The target is a YlxR domain-containing protein from Propionibacteriaceae.

Target sequence: MNPQRTCIGCRAVDDQTTLVRLVRQGVTVVDGTSPRLPGRGAYVHSHCLELAERRHAIRRAFGPGAELDPAARSVILRSGS

Starting antibody Fv, with heavy (HC) and light (LC) chains each numbered sequentially: VH: DVQLKQSGPGLVQPSQSLSITCTVSGFSSTDYEDHWVRQSPGKGLEWLGVIDDIGNKEYNAAFISRLTISKDNSKSQVFFKMNSLQANDTGIYYCGRFILSLNKEYWGQGTSVTVSS VL: DIQMTQTTSSLSASLGDRVTISCRASQDIYKHVNWYQQKPDGTVKLLIYYANRLQSGVPSRFSGSGSGTDYSLTISNLEQEDIATYFCQQHKSSTYTFGGGTKLEIK

Folding the sequences together gives this model.
Amino acid sequence: MNPQRTCIGCRAVDDQTTLVRLVRQGVTVVDGTSPRLPGRGAYVHSHCLELAERRHAIRRAFGPGAELDPAARSVILRSGS
Amino acid sequence: DVQLKQSGPGLVQPSQSLSITCTVSGFSSTDYEDHWVRQSPGKGLEWLGVIDDIGNKEYNAAFISRLTISKDNSKSQVFFKMNSLQANDTGIYYCGRFILSLNKEYWGQGTSVTVSS
Amino acid sequence: DIQMTQTTSSLSASLGDRVTISCRASQDIYKHVNWYQQKPDGTVKLLIYYANRLQSGVPSRFSGSGSGTDYSLTISNLEQEDIATYFCQQHKSSTYTFGGGTKLEIK
Repeated sequence: MNPQRTCIGCRAVDDQTTLVRLVRQGVTVVDGTSPRLPGRGAYVHSHCLELAERRHAIRRAFGPGAELDPAARSVILRSGS
Repeated sequence: DVQLKQSGPGLVQPSQSLSITCTVSGFSSTDYEDHWVRQSPGKGLEWLGVIDDIGNKEYNAAFISRLTISKDNSKSQVFFKMNSLQANDTGIYYCGRFILSLNKEYWGQGTSVTVSS
Repeated sequence: DIQMTQTTSSLSASLGDRVTISCRASQDIYKHVNWYQQKPDGTVKLLIYYANRLQSGVPSRFSGSGSGTDYSLTISNLEQEDIATYFCQQHKSSTYTFGGGTKLEIK
């Protein structure tokens, strides 16, 4: 039984394996799914990334100054199309 | 329970501004969004924009040049101002609060706006 | 912008009927669809979010389904209070858009 997590974009609860795990490293938020990076995670469907951005969900989850790494963003968007 | 009360109906002259105040009661949580939507006879429902609890704003690109959304947290009020109204801006304007943690929305009663010469 | 199409603008049914209201998106919206009820007096309520999840306090006779571009709202055991216009709404994109609405009347 896999853990259930809330997507920070659409707010739906889903199986953790269907979600990208985001982790803050300094001011930059990165994909911490595989390998699993340490720290507090926030979760998003790859196809929900644009909604999460409109909701400012990265900053809500990780605090002021948190920004998604542009390279990670590009990879996540491609897998969610 | 959460209630949103909007300012009353309005008659607006062409080229003038529309201002609506949405007063929210029965709520003490964080992590919410306050949205504005209008309904017109010709275009149905249109999303206009949003302001969240920490002040982030987003606007529908079609309205961004003449729309300002703001708030006063000390009075639990959200403000909507749209400039340069024309006849096709006639409709019913709604505010709504979306509570992210609950996936729950509450809507105001609507403000009927008529733009006439 | 993502277009939301409700091809049926009005629908008549009898009390106790099961009715289905359809909504089509111009592109895949990954279940990012809400269903709203607007009563004749203008009152608006969220019924269904994320395509098939019932908001608390909404009667279980309401249900949602669909995926991809095709979504529907089903009302089973229709009641007089269900006289309303029903709208789908997408929030996959940064600009939210609504369907044109389906007005439900009781014969």

All structures and outcomes here are computed, and none has been confirmed by experiment.

## Trial 1: HC D31E, LC K31P

HC D31, in CDR-H1, forms a salt bridge with target R60, while LC K31, in CDR-L1, has no stable contact. With HC D31E and LC K31P, predicted binding improves, and the variant becomes the parent.

HC E31 only grazes R60, but LC P31 rests against target H47, and neighbouring LC H32 gains contacts with target H47 and L51. Proline may steady the loop while removing a positive charge near an arginine-rich target, though neither replacement is tested alone.

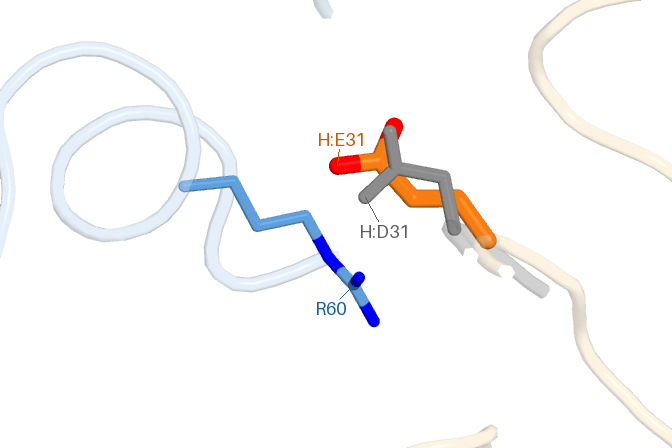
HC D31E beside target R60, with the old side chain gray, the new one orange and target residues blue. These views use one predicted model apiece and draw its polar contacts as dashes; the discussion ignores those that don't recur across predictions.

## Trial 2: HC E58R, LC H32M, LC H91L

HC E58, in CDR-H2, now just brushes target R54. LC H32 lies against target C48 and L51 and hydrogen-bonds to the H47 backbone. LC H91, in CDR-L3, touches L51 and bonds to R54 through its own backbone. The three replacements appear to boost modelled binding, and all are carried forward.

LC M32 keeps the C48 and L51 packing, LC L91 keeps the backbone bond, and LC Y96 gains a hydrogen bond to R54. Nonpolar side chains plausibly suit this helical patch better than histidines. HC R58 lies against R54 despite their like charges, and its own contribution is unclear.

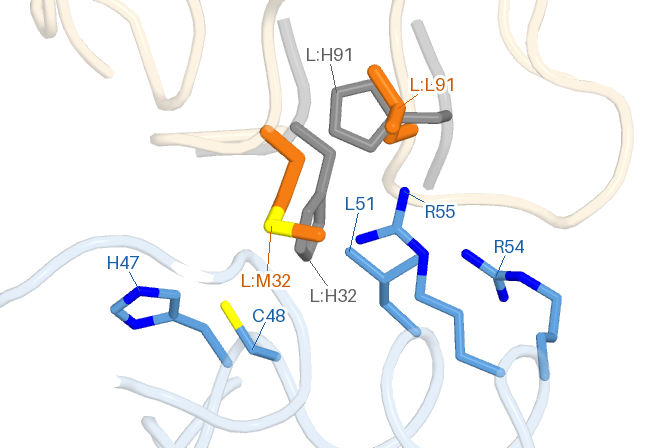
LC H32M and LC H91L with target H47, C48, L51, R54 and R55.

## Trial 3: HC F98D, LC K92H

HC F98, in CDR-H3, leans on target R11 and R55, and the backbone of LC K92 hydrogen-bonds to target R54. Predicted engagement improves with HC F98D and LC K92H, giving a new parent.

HC D98 forms a salt bridge with R55, which HC L100 now also touches. LC H92 retains the backbone bond. Pairing an arginine with a carboxylate and shedding a lysine both probably suit this basic surface, but the credit cannot be divided.

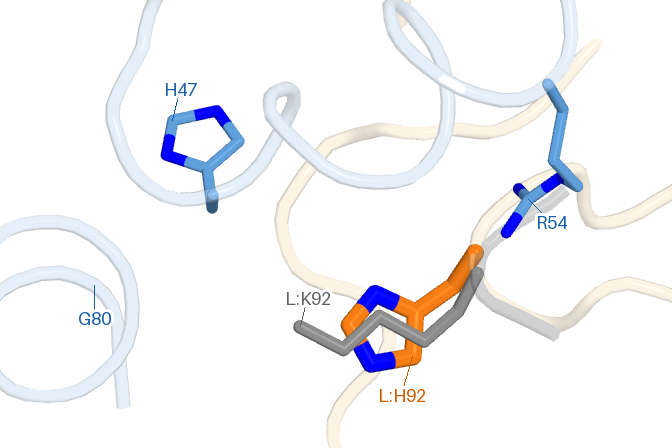
LC K92H with target H47, R54 and G80.

## Trial 4: HC D98G, LC P31I

HC D98 pairs with target R55, and LC P31 sits against target H47. With glycine and isoleucine in their places, the modelled association deteriorates sharply, and the parent stays.

No reliable pose emerges, so new contacts cannot be read. Glycine cannot form the salt bridge, and both replacements may loosen their loops.

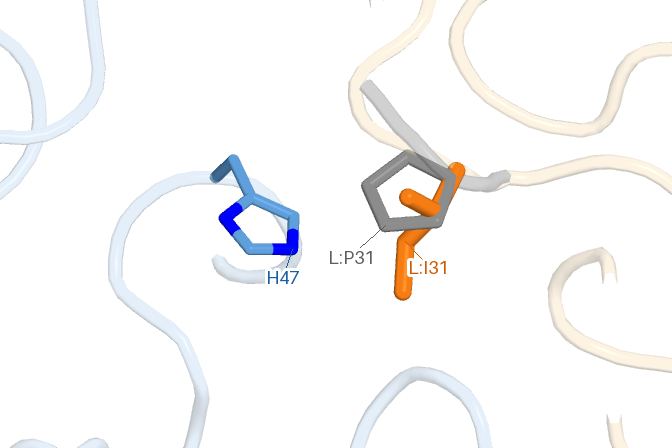
LC P31I laid onto the parent's pose, beside target H47.

## Trial 5: HC R58S, HC L100F

HC R58 lies against target R54. HC L100, in CDR-H3, packs against target R55 and bonds to R11 through its backbone. Given both replacements, predicted binding stays about level, and the parent is kept.

HC S58 makes no lasting contact, while HC F100 keeps the R55 packing without the R11 bond. Unless opposing effects cancel, the arginine at HC 58 is dispensable and a ring can stand in for leucine at HC 100.

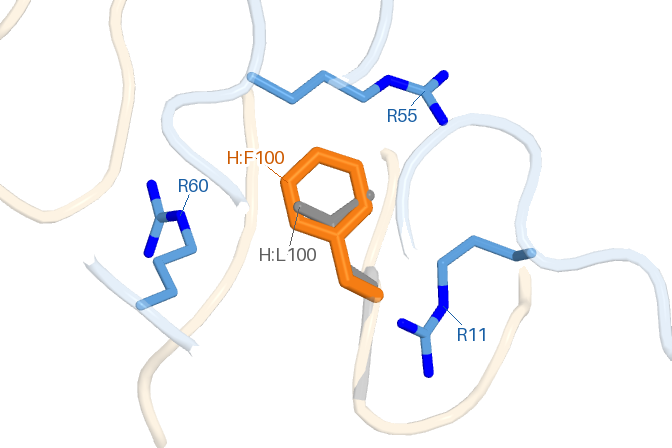
HC L100F with target R11, R55 and R60.

## Trial 6: HC D53R, LC Y96I

HC D53, in CDR-H2, forms a salt bridge with target R60, and LC Y96, in CDR-L3, hydrogen-bonds to target R54. Replacing them greatly reduces predicted affinity, so neither replacement is kept.

The complex cannot be modelled with confidence. Arginine would set a positive charge against R60, and isoleucine has no hydroxyl to offer R54. Either could account for the loss.

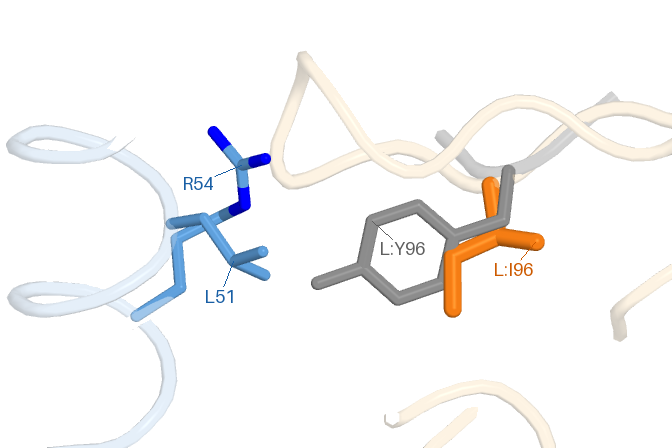
LC Y96I laid onto the parent's pose, with target L51 and R54.

## Trial 7: HC R58D, LC H92K

HC R58 and the backbone of LC H92 both meet target R54. The variant with HC R58D and LC H92K is predicted to bind less well, and the parent stands.

HC D58 only skims target R54 and H56. LC K92 keeps the backbone bond, but the hydrogen bonds from HC N56 to H56 and from LC S93 to R54 disappear. Like the earlier glutamate, aspartate at HC 58 forms no salt bridge, so a nearby arginine does not guarantee an acid a partner. The restored lysine may also be unwelcome.

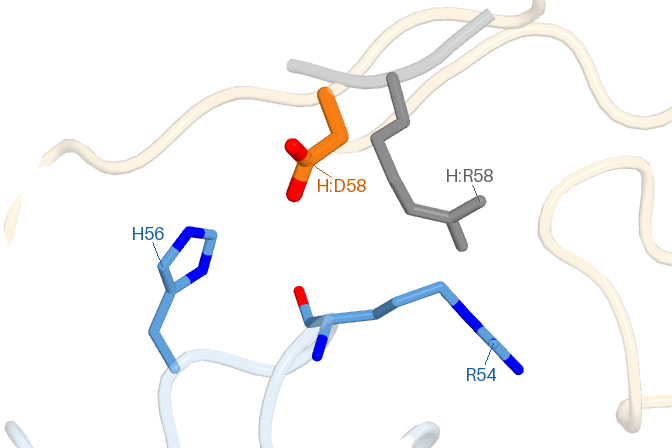
HC R58D with target R54 and H56.

## Trial 8: HC E33Q, LC Y50M

HC E33, in CDR-H1, pairs with target R55. LC Y50, in CDR-L2, nestles against target C10, A12 and H45 and hydrogen-bonds to H45 and H47. The replacements appear to compromise modelled binding severely and are discarded.

HC Q33 still touches R55 and bonds to the target R54 backbone, but the salt bridge is gone. LC M50 reaches only C10. Similar size apparently cannot replace the charge, or a flexible chain the phenol ring, or both.

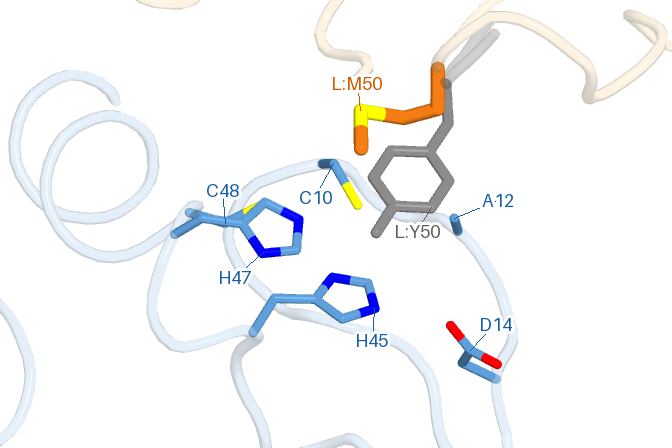
LC Y50M with target C10, A12, D14, H45, H47 and C48.

## Trial 9: HC E31P, HC D52S, HC L100E

HC E31 rests on target R60, HC D52 in CDR-H2 forms a salt bridge with it, and HC L100 contacts target R11 and R55. Predicted engagement falls far below that of the parent, which is retained.

There is no trustworthy pose to inspect. Two acids near R60 are removed, and glutamate at HC 100 does not make up for them. That position may prefer the nonpolar bulk of leucine or phenylalanine.

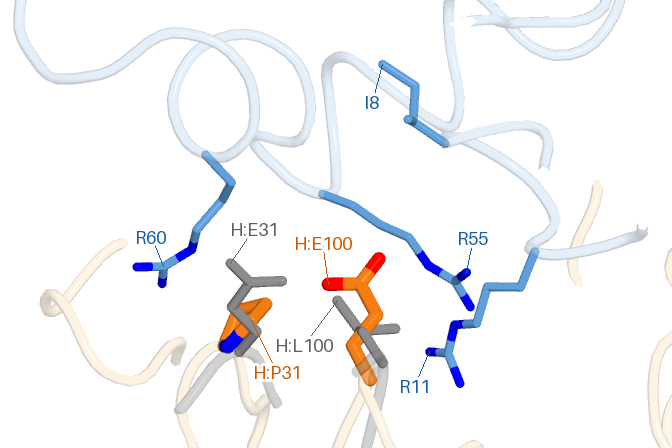
HC L100E and HC E31P with target I8, R11, R55 and R60.

## Trial 10: HC N103D, LC S94T

HC N103, in CDR-H3, has only a glancing contact with target R11, as does LC S94, in CDR-L3, with target R54. With these replacements, the computed association weakens greatly, and the parent stays.

No convincing pose is found, and such faint contacts do not explain the loss. An effect on loop shape is possible.

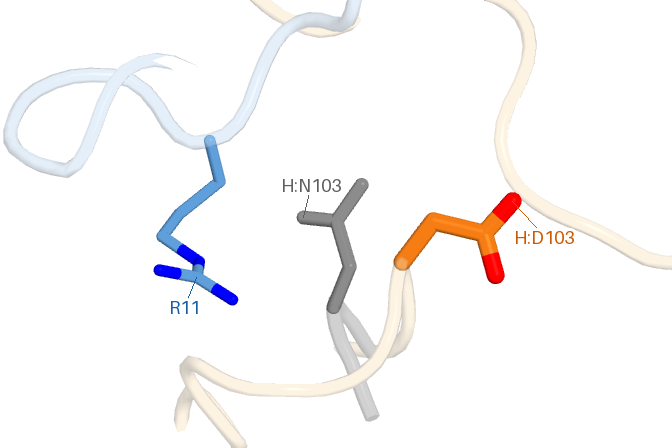
HC N103D laid onto the parent's pose, beside target R11.

## Trial 11: LC Y49L, LC S94W

LC Y49, a framework residue, lies against target A12, and LC S94 sits at the fringe of target R54. Given leucine and tryptophan there, predicted binding drops steeply, and both are set aside.

The binder's placement becomes uncertain. Leucine may cover A12 poorly. Since threonine at LC 94 also accompanies a large loss, that position may lack room for more than serine, though neither replacement there is isolated.

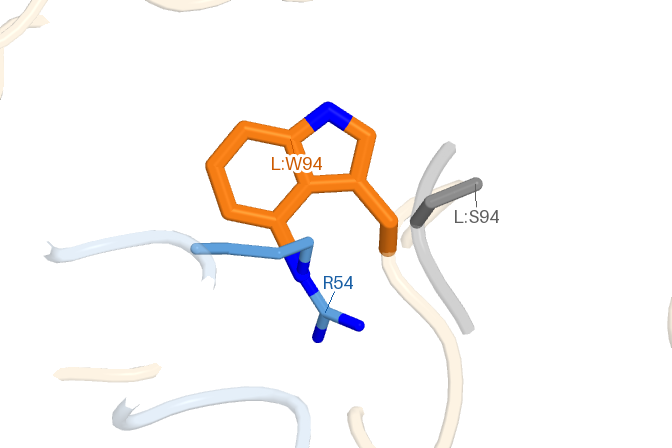
LC S94W beside target R54.

## Trial 12: HC D53Y, LC Y30S, LC L91Q

HC D53 pairs with target R60. LC Y30, in CDR-L1, packs against target H47 and G80 and bonds to the G80 backbone, while the LC L91 backbone bonds to target R54. This combination strongly lowers predicted affinity, leaving the parent in place.

HC Y53 finds no stable partner, and neighbouring HC D52 loses its R60 salt bridge too. LC S30 hardly reaches H47, although LC Q91 preserves the backbone bond. The likely costs are an unpaired R60 and the missing ring over H47.

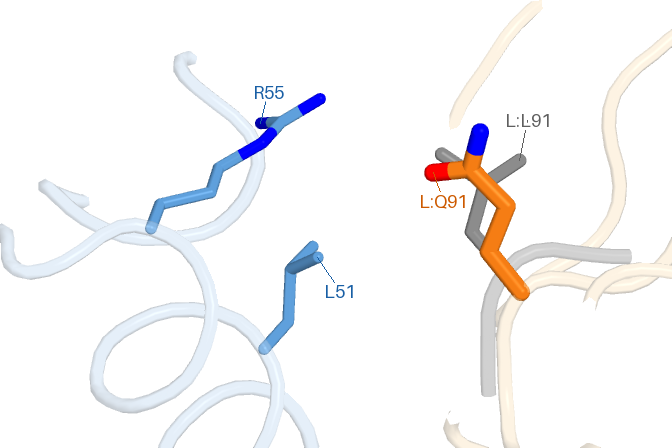
LC L91Q with target L51 and R55.

## Trial 13: HC D98L, LC Y96W

HC D98 forms a salt bridge with target R55, and LC Y96 hydrogen-bonds to target R54. The variant is predicted to bind far more weakly and is not adopted.

It yields no dependable pose. Leucine gives up the charge, and tryptophan is bulkier than tyrosine and lacks its hydroxyl. Earlier parents with HC F98 do dock, so losing the salt bridge may not be the whole explanation.

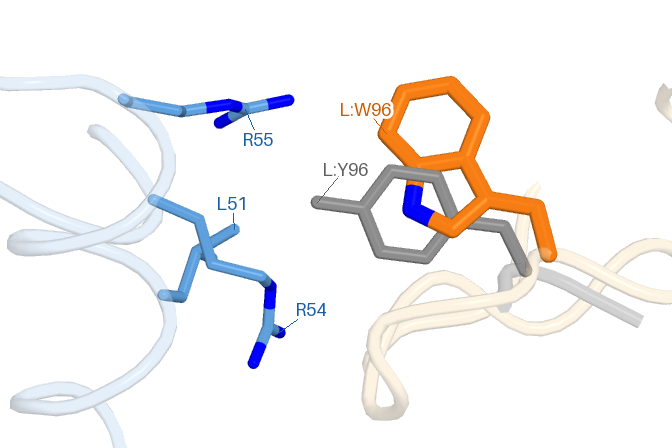
LC Y96W with target L51, R54 and R55.

## Trial 14: LC P31L, LC Y50F

LC P31 touches target H47, and LC Y50 combines packing around target C10 and A12 with hydrogen bonds to H45 and H47. The two replacements appear to weaken modelled binding, so the parent remains.

LC L31 does not hold the H47 contact. LC F50 keeps the packing and adds target C48, but loses the hydrogen bonds. Ring and hydroxyl probably both contribute, although the loss of proline may share the blame.

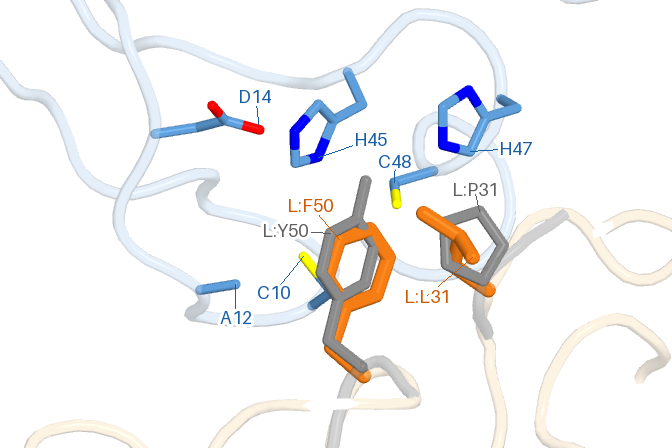
LC Y50F and LC P31L with target C10, A12, D14, H45, H47 and C48.

## Trial 15: HC L100I, LC Y30D, LC R53N

HC L100 contacts target R11 and R55, and LC Y30 covers target H47 and G80. LC R53, in CDR-L2, follows a target strand, touching A12, bonding to the V13 backbone and pairing with D14. Predicted engagement is greatly reduced, and the parent is unchanged.

No pose is reliable. Aspartate removes the ring, asparagine lacks arginine's reach and charge, and isoleucine branches nearer the backbone than leucine. Any of these could contribute.

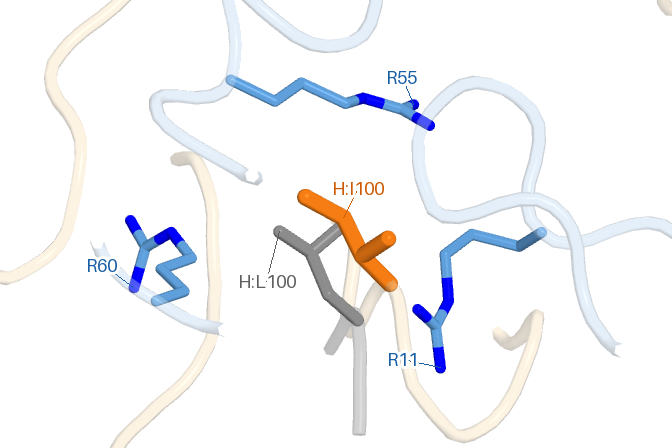
HC L100I laid onto the parent's pose, with target R11, R55 and R60.

## What the target asks of a binder

The best design comes from trial 3 and carries HC D31E, E58R and F98D with LC K31P, H32M, H91L and K92H. Its interface is confidently modelled, and it is predicted to bind far better than the starting design.

Final sequence: VH: DVQLKQSGPGLVQPSQSLSITCTVSGFSSTEYEDHWVRQSPGKGLEWLGVIDDIGNKRYNAAFISRLTISKDNSKSQVFFKMNSLQANDTGIYYCGRDILSLNKEYWGQGTSVTVSS VL: DIQMTQTTSSLSASLGDRVTISCRASQDIYPMVNWYQQKPDGTVKLLIYYANRLQSGVPSRFSGSGSGTDYSLTISNLEQEDIATYFCQQLHSSTYTFGGGTKLEIK

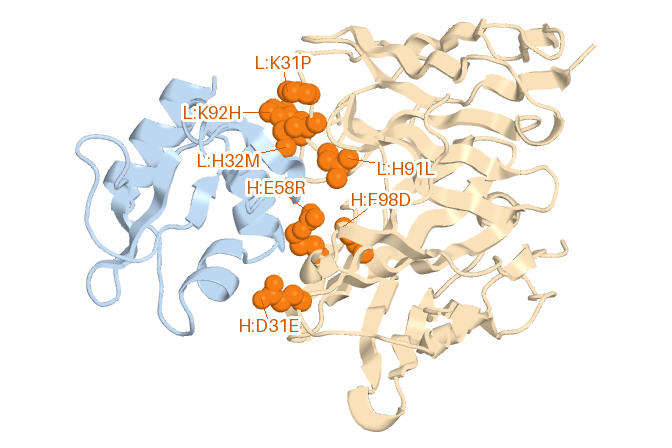
The final complex, with the target pale blue, the binder pale orange and side chains that differ from the start as orange spheres.

Every trial combines replacements, so preferences at single positions are inferences. The predictions favor acids where they can pair with the target's helical arginines: HC E33 and D98 for R55, and HC D52 and D53 for R60. Target R54 is instead held by hydrogen bonds from LC Y96 and the backbone of LC 91 to 93.

Around target H47, C48 and L51, they favor close packing by LC Y30, P31 and M32. The strand at target A12 to D14 suits LC Y49 and the long, basic LC R53, with LC Y50 linking that strand to target H45 and H47. HC 100 accepts leucine or phenylalanine against R55, and HC 58 accepts arginine or serine.

The predictions argue against removing the paired acids, replacing the contacting tyrosines or LC P31, and enlarging LC S94. They also give no support to adding acids at HC 58, 100 or 103 merely because a target arginine is near.